User: My target is a thioredoxin-dependent peroxiredoxin from Betaproteobacteria: MQIDDFVAAATSGKTVKLSELRGKRVLVYFYPKDDTPGCTVEGMDFSRLYAEFQALNCEIFGVSRDSLSSHEKFKCKLEMPFELLSDPDEVLCKQFDVMKLKNSYGKEVMGVERSTFLFDEAGQLLQAWRGVKSAEHAQSVLDYLKSL
My starting design is an antibody Fv: VH: EVQLQESGPSLVKPSQTLSLTCSVTGDSVSSSGWSWIRKFPGNKLEYMGYIDRDGSTYYHPSLKSRISITRDTSKNQYYLQLNSVTTEDTATYYCASQWDGVWGAGTTVTVSS VL: DIVLTQSPATLSVTPGDSVSLSCRASQSIYPLLHWYQQKSHESPRLLIKYATLRASGIPSRFSGSGSGTDFTLSINSVETEDFGMYFCQQLDKLPQTFGGGTKLEIK

The predicted pose of the binder on its target:
Amino acid sequence: MQIDDFVAAATSGKTVKLSELRGKRVLVYFYPKDDTPGCTVEGMDFSRLYAEFQALNCEIFGVSRDSLSSHEKFKCKLEMPFELLSDPDEVLCKQFDVMKLKNSYGKEVMGVERSTFLFDEAGQLLQAWRGVKSAEHAQSVLDYLKSL
Amino acid sequence: EVQLQESGPSLVKPSQTLSLTCSVTGDSVSSSGWSWIRKFPGNKLEYMGYIDRDGSTYYHPSLKSRISITRDTSKNQYYLQLNSVTTEDTATYYCASQWDGVWGAGTTVTVSS
Amino acid sequence: DIVLTQSPATLSVTPGDSVSLSCRASQSIYPLLHWYQQKSHESPRLLIKYATLRASGIPSRFSGSGSGTDFTLSINSVETEDFGMYFCQQLDKLPQTFGGGTKLEIK
């Protein structure tokens, strides 16, 4: 998979563009929906570990299809120290190939498969985790980052 | 600050419908998920169901044939309807946020002839 | 349904004692558990959210810990206003379920 650049609207009135983040490692994690148990666990875990990611020169962004207003509430509720990217039109979701068919209450719907992508300081993709469970995932990403 | 307040009858006769209202202040009823929970005599708690931000609902399987949870965004309220009540439905009924641990004070409902 | 088993059912202590209350889940739910205090005729008061995070306005003598299926609410130096019922709630699977409670009472 080749990701050259992306741009997204973010919380705190920001716009995030990957090509403007050279010199930093960039972690982008995709989650299904704000304010649900699994997404809350994952967001809390990345928030708890954020200082350790910063010590390894790594920035974190969470991505879902929720609106910026939903993201602002979710970020505030969990006291997240990083920004959330809003992808309501599934531009990033399709670019990263994280949309999967899911069975929800007997109906097939497209949904976000929980996935995480790590870019190096030059903007090259170093590692991808697809179809992960929310529990323990943030720690496993941090452990990988420490092994480099 | 989100606050929740239950209102409705304290006495309902068997076979009637129990109708309760939860008034929400400090948040929009359509921007969060909201639940109904009841506490029986003897202090056992039962999660009854919830209404999500998109209006979709979940109901406890044991209540599914008799329960309805709805909302009115213009009044910033959501509602419990429990049909065909019996004395076993006597409880204190709470409205609560789905995830955030915010509860109303509860309203005691007695089902009796 | 996920069963939450709280122990002890009753805990009799003197103000100033430090105590631990247990909530055990029938399957792994970490960290999707809340702890509440409920005094007579009051709404439940959220103490600890998501197993370990102190809710807004809750004194630092309250803390939560847990792993997998085992969760603990700790109260360092119990104060007279701390007596009452304590219960846990799991948020991992629907229906949400509750522990049977622990009554904290004066010795």
How does it sit on the target?

Reply: The structures and binding outcomes here are all computed, with no measurements behind them. Numbering is sequential along each chain.

VH supplies the charged contacts. Its Asp27, Asp52 and Asp100 form salt bridges with target Lys73, Lys33 and Lys77, respectively. VH Ser31 hydrogen-bonds to target Lys73, and VH Arg53 to the backbone of target Asp34. VH Trp99 bonds to the backbone of target Asp35 and rests against Pro37.

VL supplies nonpolar contacts: its Pro31, Leu32, Tyr50 and Leu53 cover a helical patch made of target Pro37, Thr40, Val41 and Met44.

User: What happens to affinity when VL p.Leu91Arg is introduced?

Reply: Predicted affinity rises, and this mutant becomes the current lead. Either side chain only grazes target Pro37, but the pose shifts. VH Arg53 gains a salt bridge with target Asp35, and VL Pro31 and Leu32 reach target Met44 and Thr40, respectively. VH Ser31 and Trp99 lose their hydrogen bonds to target Lys73 and Asp35. The benefit may therefore be indirect.

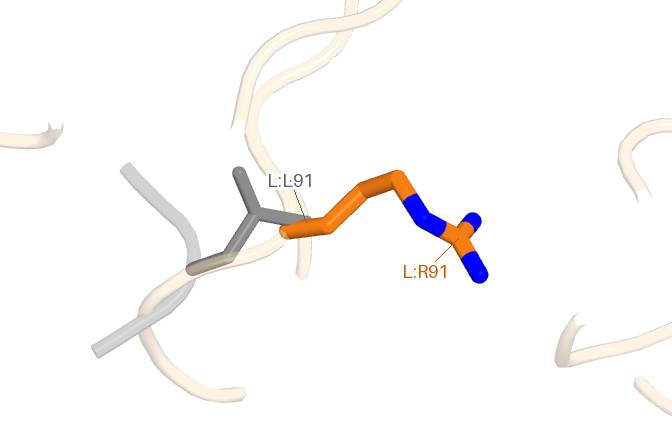
VL p.Leu91Arg has no target residue near enough to draw; close-ups show the old side chain in gray, the new in orange and target residues in blue. Throughout, dashed lines are the polar contacts of just the one model drawn; a bond that most other predictions lack is treated as absent in the text.

User: I'm worried VH p.Arg53Asn might wreck binding. Should I be?

Reply: Yes, binding is predicted to worsen greatly. In the current lead, the arginine lies against target Lys33 despite their like charges, bonds to the Asp34 backbone and pairs with Asp35 and Asp66. The mutant has no reliable pose, but a short, neutral asparagine probably cannot serve that acidic cluster.

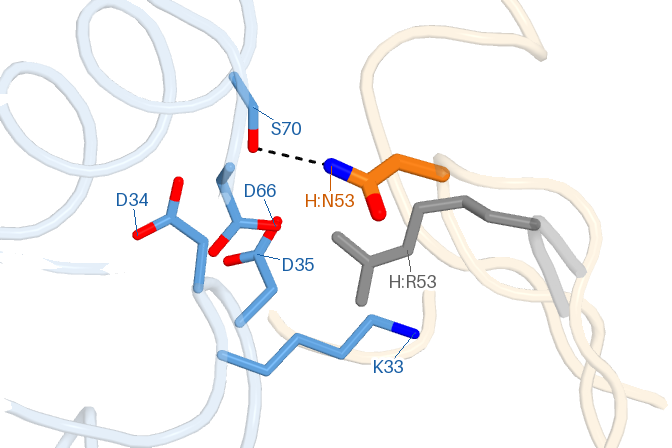
VH p.Arg53Asn is shown with target Lys33, Asp34, Asp35, Asp66 and Ser70.

User: Does the VH p.Asp27Asn mutant hold the target more tightly?

Reply: Seemingly not; its predicted grip loosens sharply. The aspartate forms a salt bridge with target Lys73, and with asparagine no trustworthy pose emerges. The side chains are similar in size, which suggests that the negative charge is what matters.

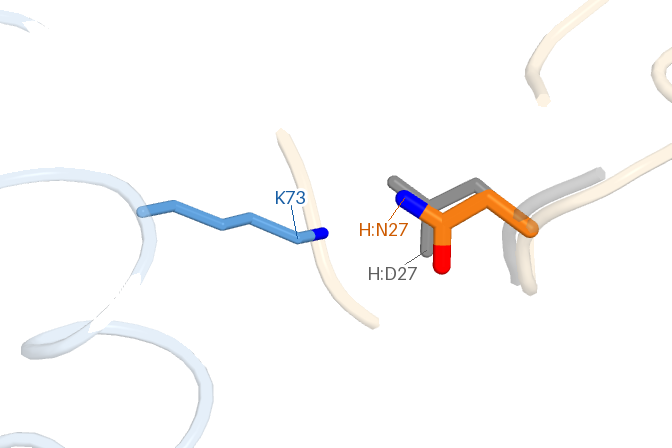
VH p.Asp27Asn is laid onto the earlier design's pose, beside target Lys73.

User: Briefly, what is the expected effect of VL p.Asp92Phe?

Reply: It is expected to enhance binding, and joins VL Arg91 in the current lead. Both old and new residues merely brush target Pro37, but VL Tyr30 now settles against target Val41 and Ala135. Replacing a charge beside this nonpolar patch may help the neighbouring loop sit closer.

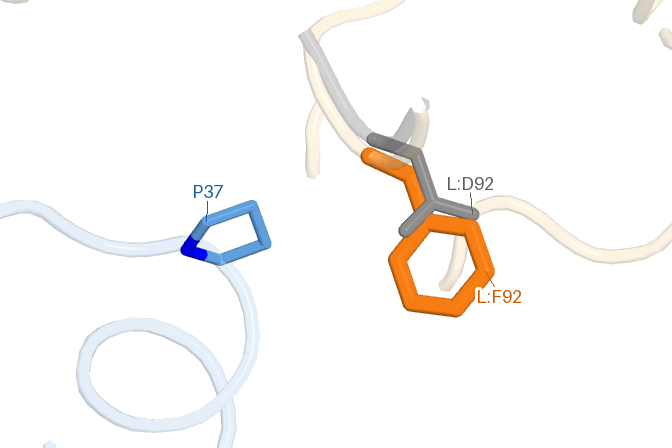
VL p.Asp92Phe is shown with target Pro37.

User: What happens to affinity with VH p.Tyr50Leu?

Reply: Predicted affinity holds steady, so the current lead stays. Neither residue keeps a consistent contact with the target, which may explain the tolerance. VL Lys49 gains a contact with target Lys77, without evident benefit.

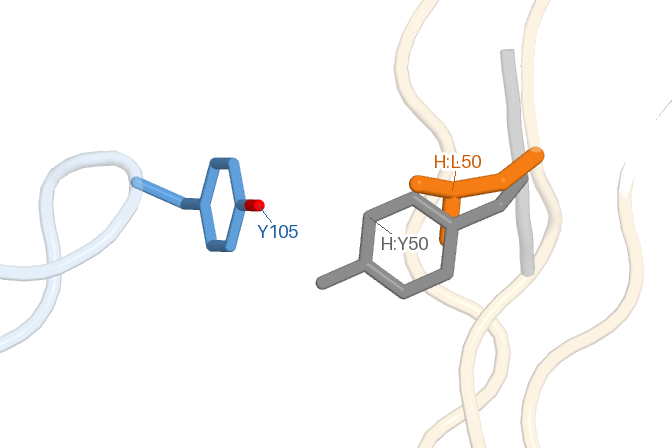
VH p.Tyr50Leu is shown with target Tyr105.

User: Should I worry about VL p.Tyr50Ile?

Reply: Yes, binding is predicted to be far worse. This tyrosine lies across target Thr40, Met44, Lys77 and Leu78, whereas the mutant cannot be placed with confidence. A compact, branched isoleucine probably cannot span that surface as a flat ring does.

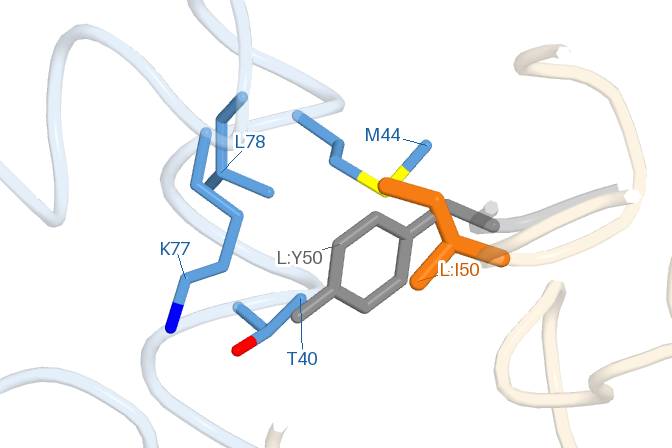
VL p.Tyr50Ile is shown with target Thr40, Met44, Lys77 and Leu78.

User: Does VH p.Asp54Glu give a tighter hold?

Reply: Seemingly not; the modelled hold is much looser. The aspartate has no lasting target contact, while the longer glutamate forms a salt bridge with target Lys33. That looks favorable, so the contacts do not explain the loss.

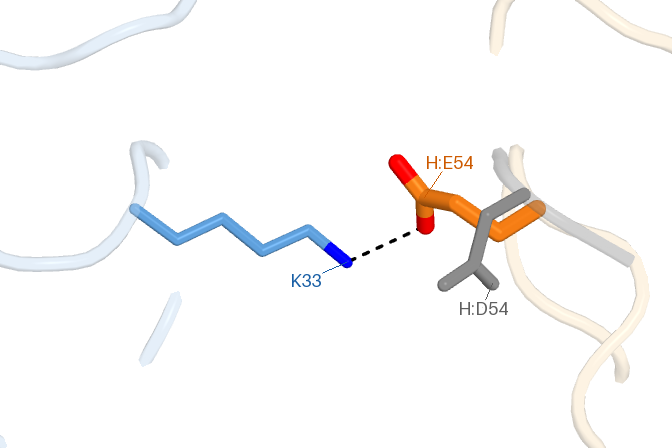
VH p.Asp54Glu is shown with target Lys33.

User: In short, what should I expect from VL p.Pro31Arg?

Reply: It is expected to diminish binding. Arginine keeps proline's contact with target Met44 and adds a salt bridge to Asp45, but also comes close to target Arg48. Elsewhere, VH Trp99 loses a backbone hydrogen bond to target Lys77. That loss and repulsion between the arginines may outweigh the new pairing.

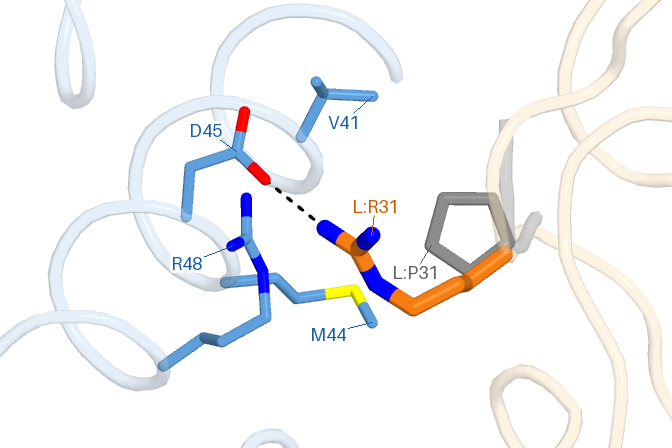
VL p.Pro31Arg is shown with target Val41, Met44, Asp45 and Arg48.

User: How does affinity respond to VL p.Leu53Tyr?

Reply: Predicted affinity falls. Leucine rests against target Leu78 and Glu79. Tyrosine keeps those contacts, reaches Met44 and hydrogen-bonds to the Leu78 backbone. However, target Lys77 loses its contact with VL Tyr50 and its hydrogen bond with VH Trp99, so the larger ring may unsettle its neighbours.

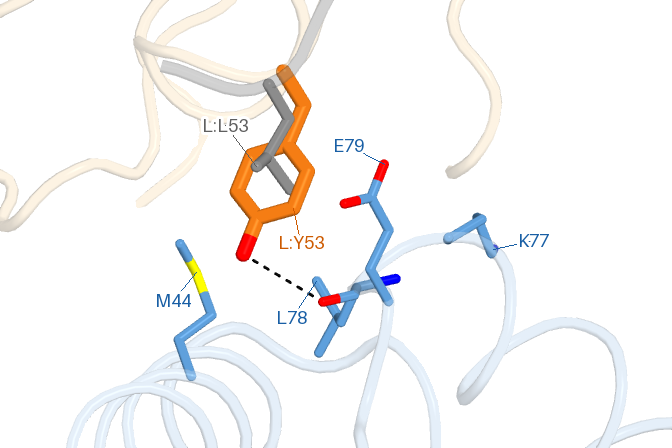
VL p.Leu53Tyr is shown with target Met44, Lys77, Leu78 and Glu79.

User: I'm worried about VL p.Leu53Phe. Should I be?

Reply: Yes, binding is predicted to worsen. Phenylalanine keeps target Leu78 but trades Glu79 for Met44. VH Trp99 gains a contact with target Thr36, while VL Lys49 loses its hydrogen bond to the target Lys77 backbone. Again, a ring here seems to disturb the contacts around that lysine.

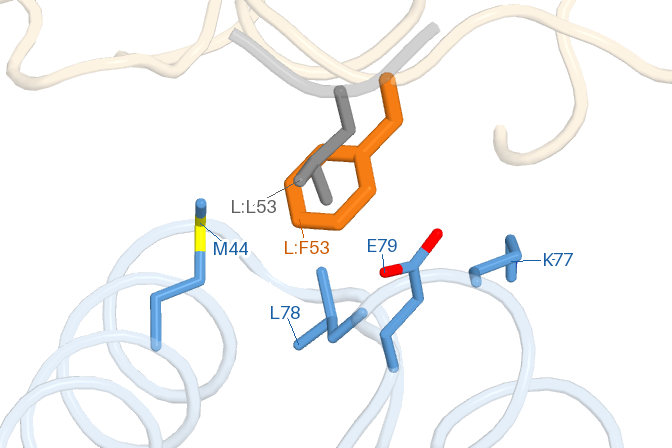
VL p.Leu53Phe is shown with target Met44, Lys77, Leu78 and Glu79.

User: Does a mutant combining VL p.Pro31Gln, p.Tyr50Phe and p.Arg91Leu hold on more tightly?

Reply: Seemingly yes; its predicted grip tightens, and it becomes the current lead, retaining VL Phe92. VL Gln31 keeps the contact with target Met44 and adds a hydrogen bond to Asp45, without bringing a positive charge near Arg48. VL Phe50 covers the same residues as tyrosine did, and the restored VL Leu91, like arginine, only skims target Pro37.

VH Trp99 gains contacts with target Thr36 and Pro37 but loses its backbone bond to Lys77, and VL Phe92 now presses against target Pro37. The substitutions arrive together, so none can take the credit alone.

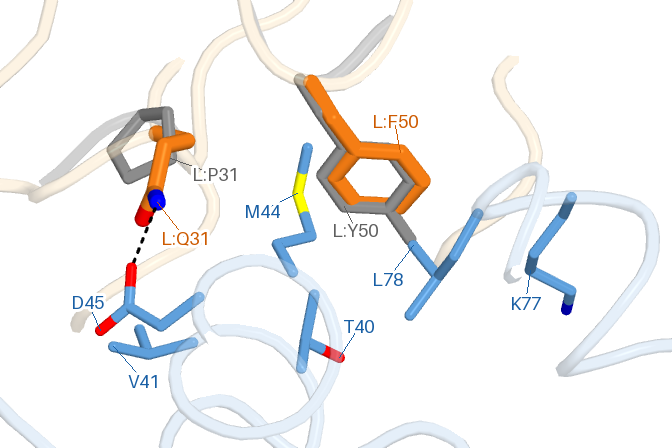
VL p.Tyr50Phe and p.Pro31Gln are shown with target Thr40, Val41, Met44, Asp45, Lys77 and Leu78.

User: What is the expected effect of VH p.Asp100Tyr?

Reply: It is expected to diminish binding. Tyrosine hydrogen-bonds to target Asp35 and lies against Asp35 and Lys77, but gives up aspartate's salt bridge to Lys77. VL Phe50 also loses touch with that lysine. The new contacts apparently do not replace the charge pairing.

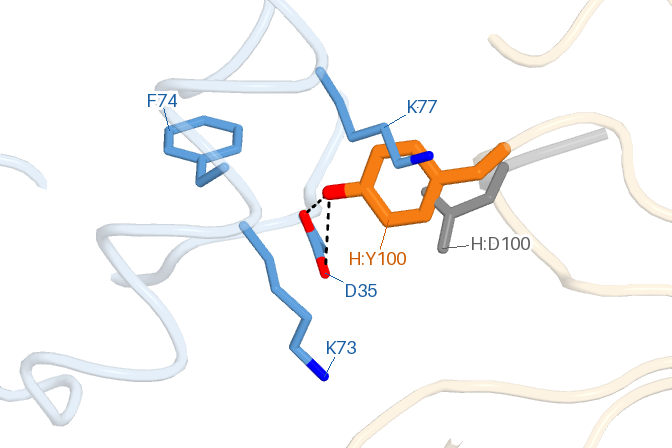
VH p.Asp100Tyr is shown with target Asp35, Lys73, Phe74 and Lys77.

User: What happens to affinity with VH p.Asp52Arg?

Reply: Predicted affinity falls steeply. The salt bridge with target Lys33 disappears, and arginine instead leans on and hydrogen-bonds to target Tyr105. VH Arg53 gains a salt bridge with target Asp66, while VL Phe92 slips off target Pro37. Reversing the charge that faces Lys33 is the likely cost.

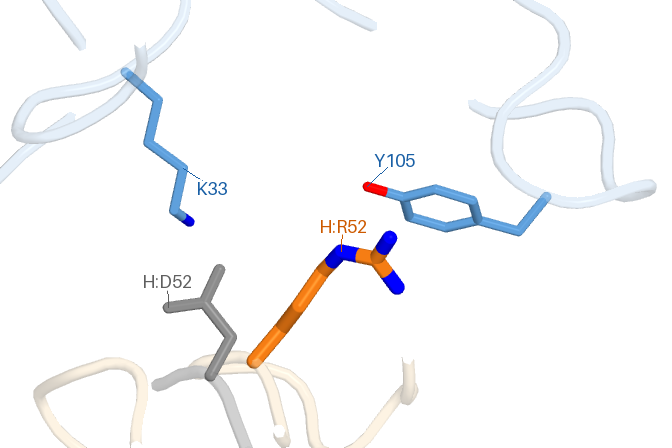
VH p.Asp52Arg is shown with target Lys33 and Tyr105.

User: Might VL p.Leu91Met wreck binding?

Reply: No, it is predicted to leave binding about the same, and the current lead keeps leucine. Both side chains hardly reach target Pro37, so this conservative substitution probably has little to alter.

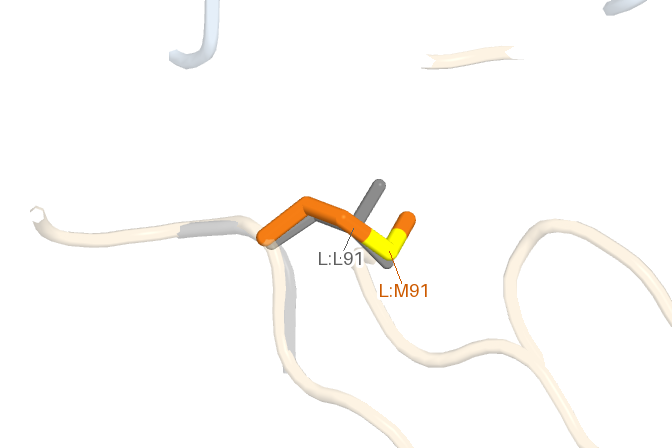
VL p.Leu91Met is shown with no target residue close enough to draw.

User: Does the VL p.Leu53Val mutant grip more tightly?

Reply: Seemingly not; its computed grip loosens. Valine still touches target Glu79 but no longer Leu78. VL Lys49 loses its bond to the target Lys77 backbone, and VL Phe92 its close contact with target Pro37. Valine appears too short where the rings appear too bulky.

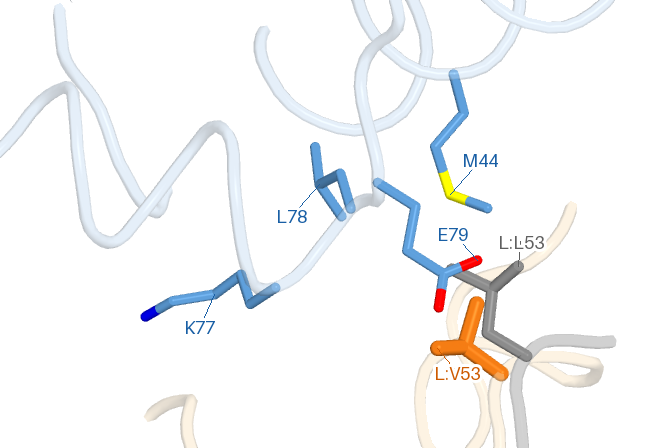
VL p.Leu53Val is shown with target Met44, Lys77, Leu78 and Glu79.

User: Briefly, what should VL p.Phe92Leu do?

Reply: It is expected to have little effect, so phenylalanine stays. The ring sits against target Pro37, whereas leucine only grazes it. The earlier gain at this position may thus owe more to replacing aspartate with something nonpolar than to the ring itself.

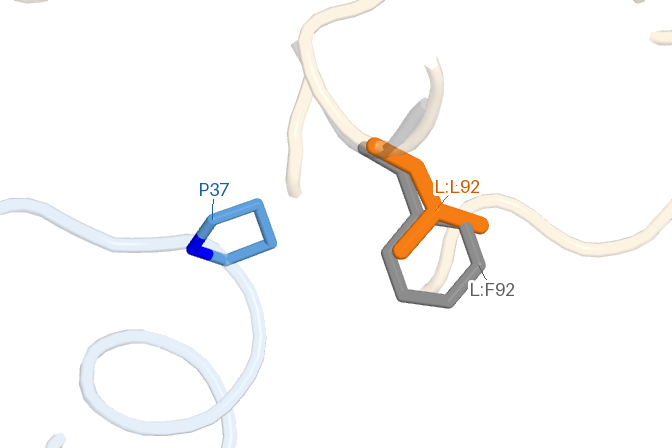
VL p.Phe92Leu is shown with target Pro37.

User: What happens to affinity with VL p.Tyr30Phe?

Reply: Predicted affinity holds steady, and the current lead keeps tyrosine. Either ring lies against target Val41 and Ala135, suggesting that the hydroxyl adds little.

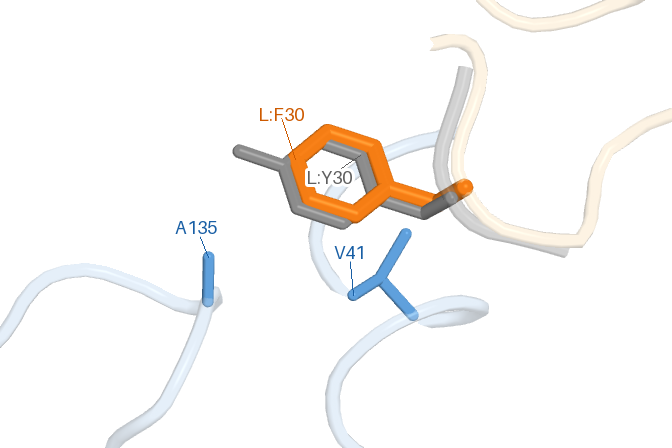
VL p.Tyr30Phe is shown with target Val41 and Ala135.

User: Which design comes out best overall?

Reply: It is the one carrying VL p.Pro31Gln, p.Tyr50Phe and p.Asp92Phe: VH: EVQLQESGPSLVKPSQTLSLTCSVTGDSVSSSGWSWIRKFPGNKLEYMGYIDRDGSTYYHPSLKSRISITRDTSKNQYYLQLNSVTTEDTATYYCASQWDGVWGAGTTVTVSS VL: DIVLTQSPATLSVTPGDSVSLSCRASQSIYQLLHWYQQKSHESPRLLIKFATLRASGIPSRFSGSGSGTDFTLSINSVETEDFGMYFCQQLFKLPQTFGGGTKLEIK

VH is unchanged, and VL position 91 is back to leucine. This design is predicted to bind far better than the starting one, and its interface is modelled with confidence.

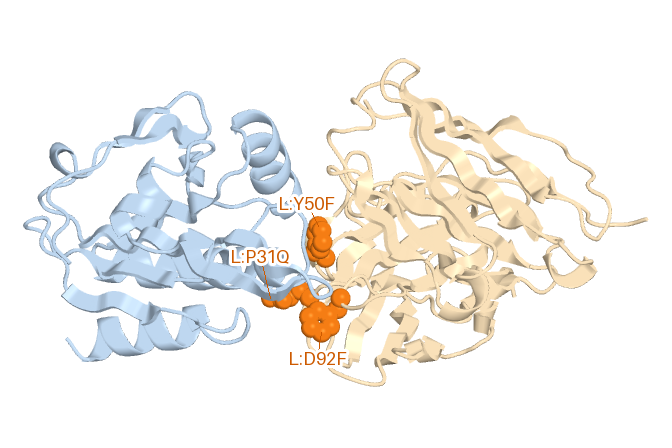
The whole final complex is shown with the target in pale blue, the binder in pale orange and the side chains that differ from the start as orange spheres.

User: What does this target want from a binder?

Reply: On VH, the predictions favor aspartates at 27, 52 and 100, facing target Lys73, Lys33 and Lys77, and arginine at 53 beside the target's Asp34 and Asp35. VH Trp99 covers target Asp35 to Pro37, although no mutant tests it.

On VL, they favor a mostly nonpolar surface of the proper shape. That means an aromatic ring at 50 over target Thr40, Met44, Lys77 and Leu78, and leucine at 53 against target Leu78 and Glu79. Phenylalanine or leucine suits VL 92 near target Pro37, and tyrosine or phenylalanine suits VL 30. A neutral glutamine at VL 31 fits beside target Met44 and Asp45, though its support comes only from a combined mutant. VL Leu32 and Lys49 also make contacts but remain untested.

The predictions argue against removing or reversing those VH charges, lengthening VH Asp54 to glutamate, and placing arginine at VL 31, isoleucine at VL 50, or a ring or valine at VL 53. Several mutants gain a contact yet lose predicted affinity, so each new contact needs weighing against what it displaces.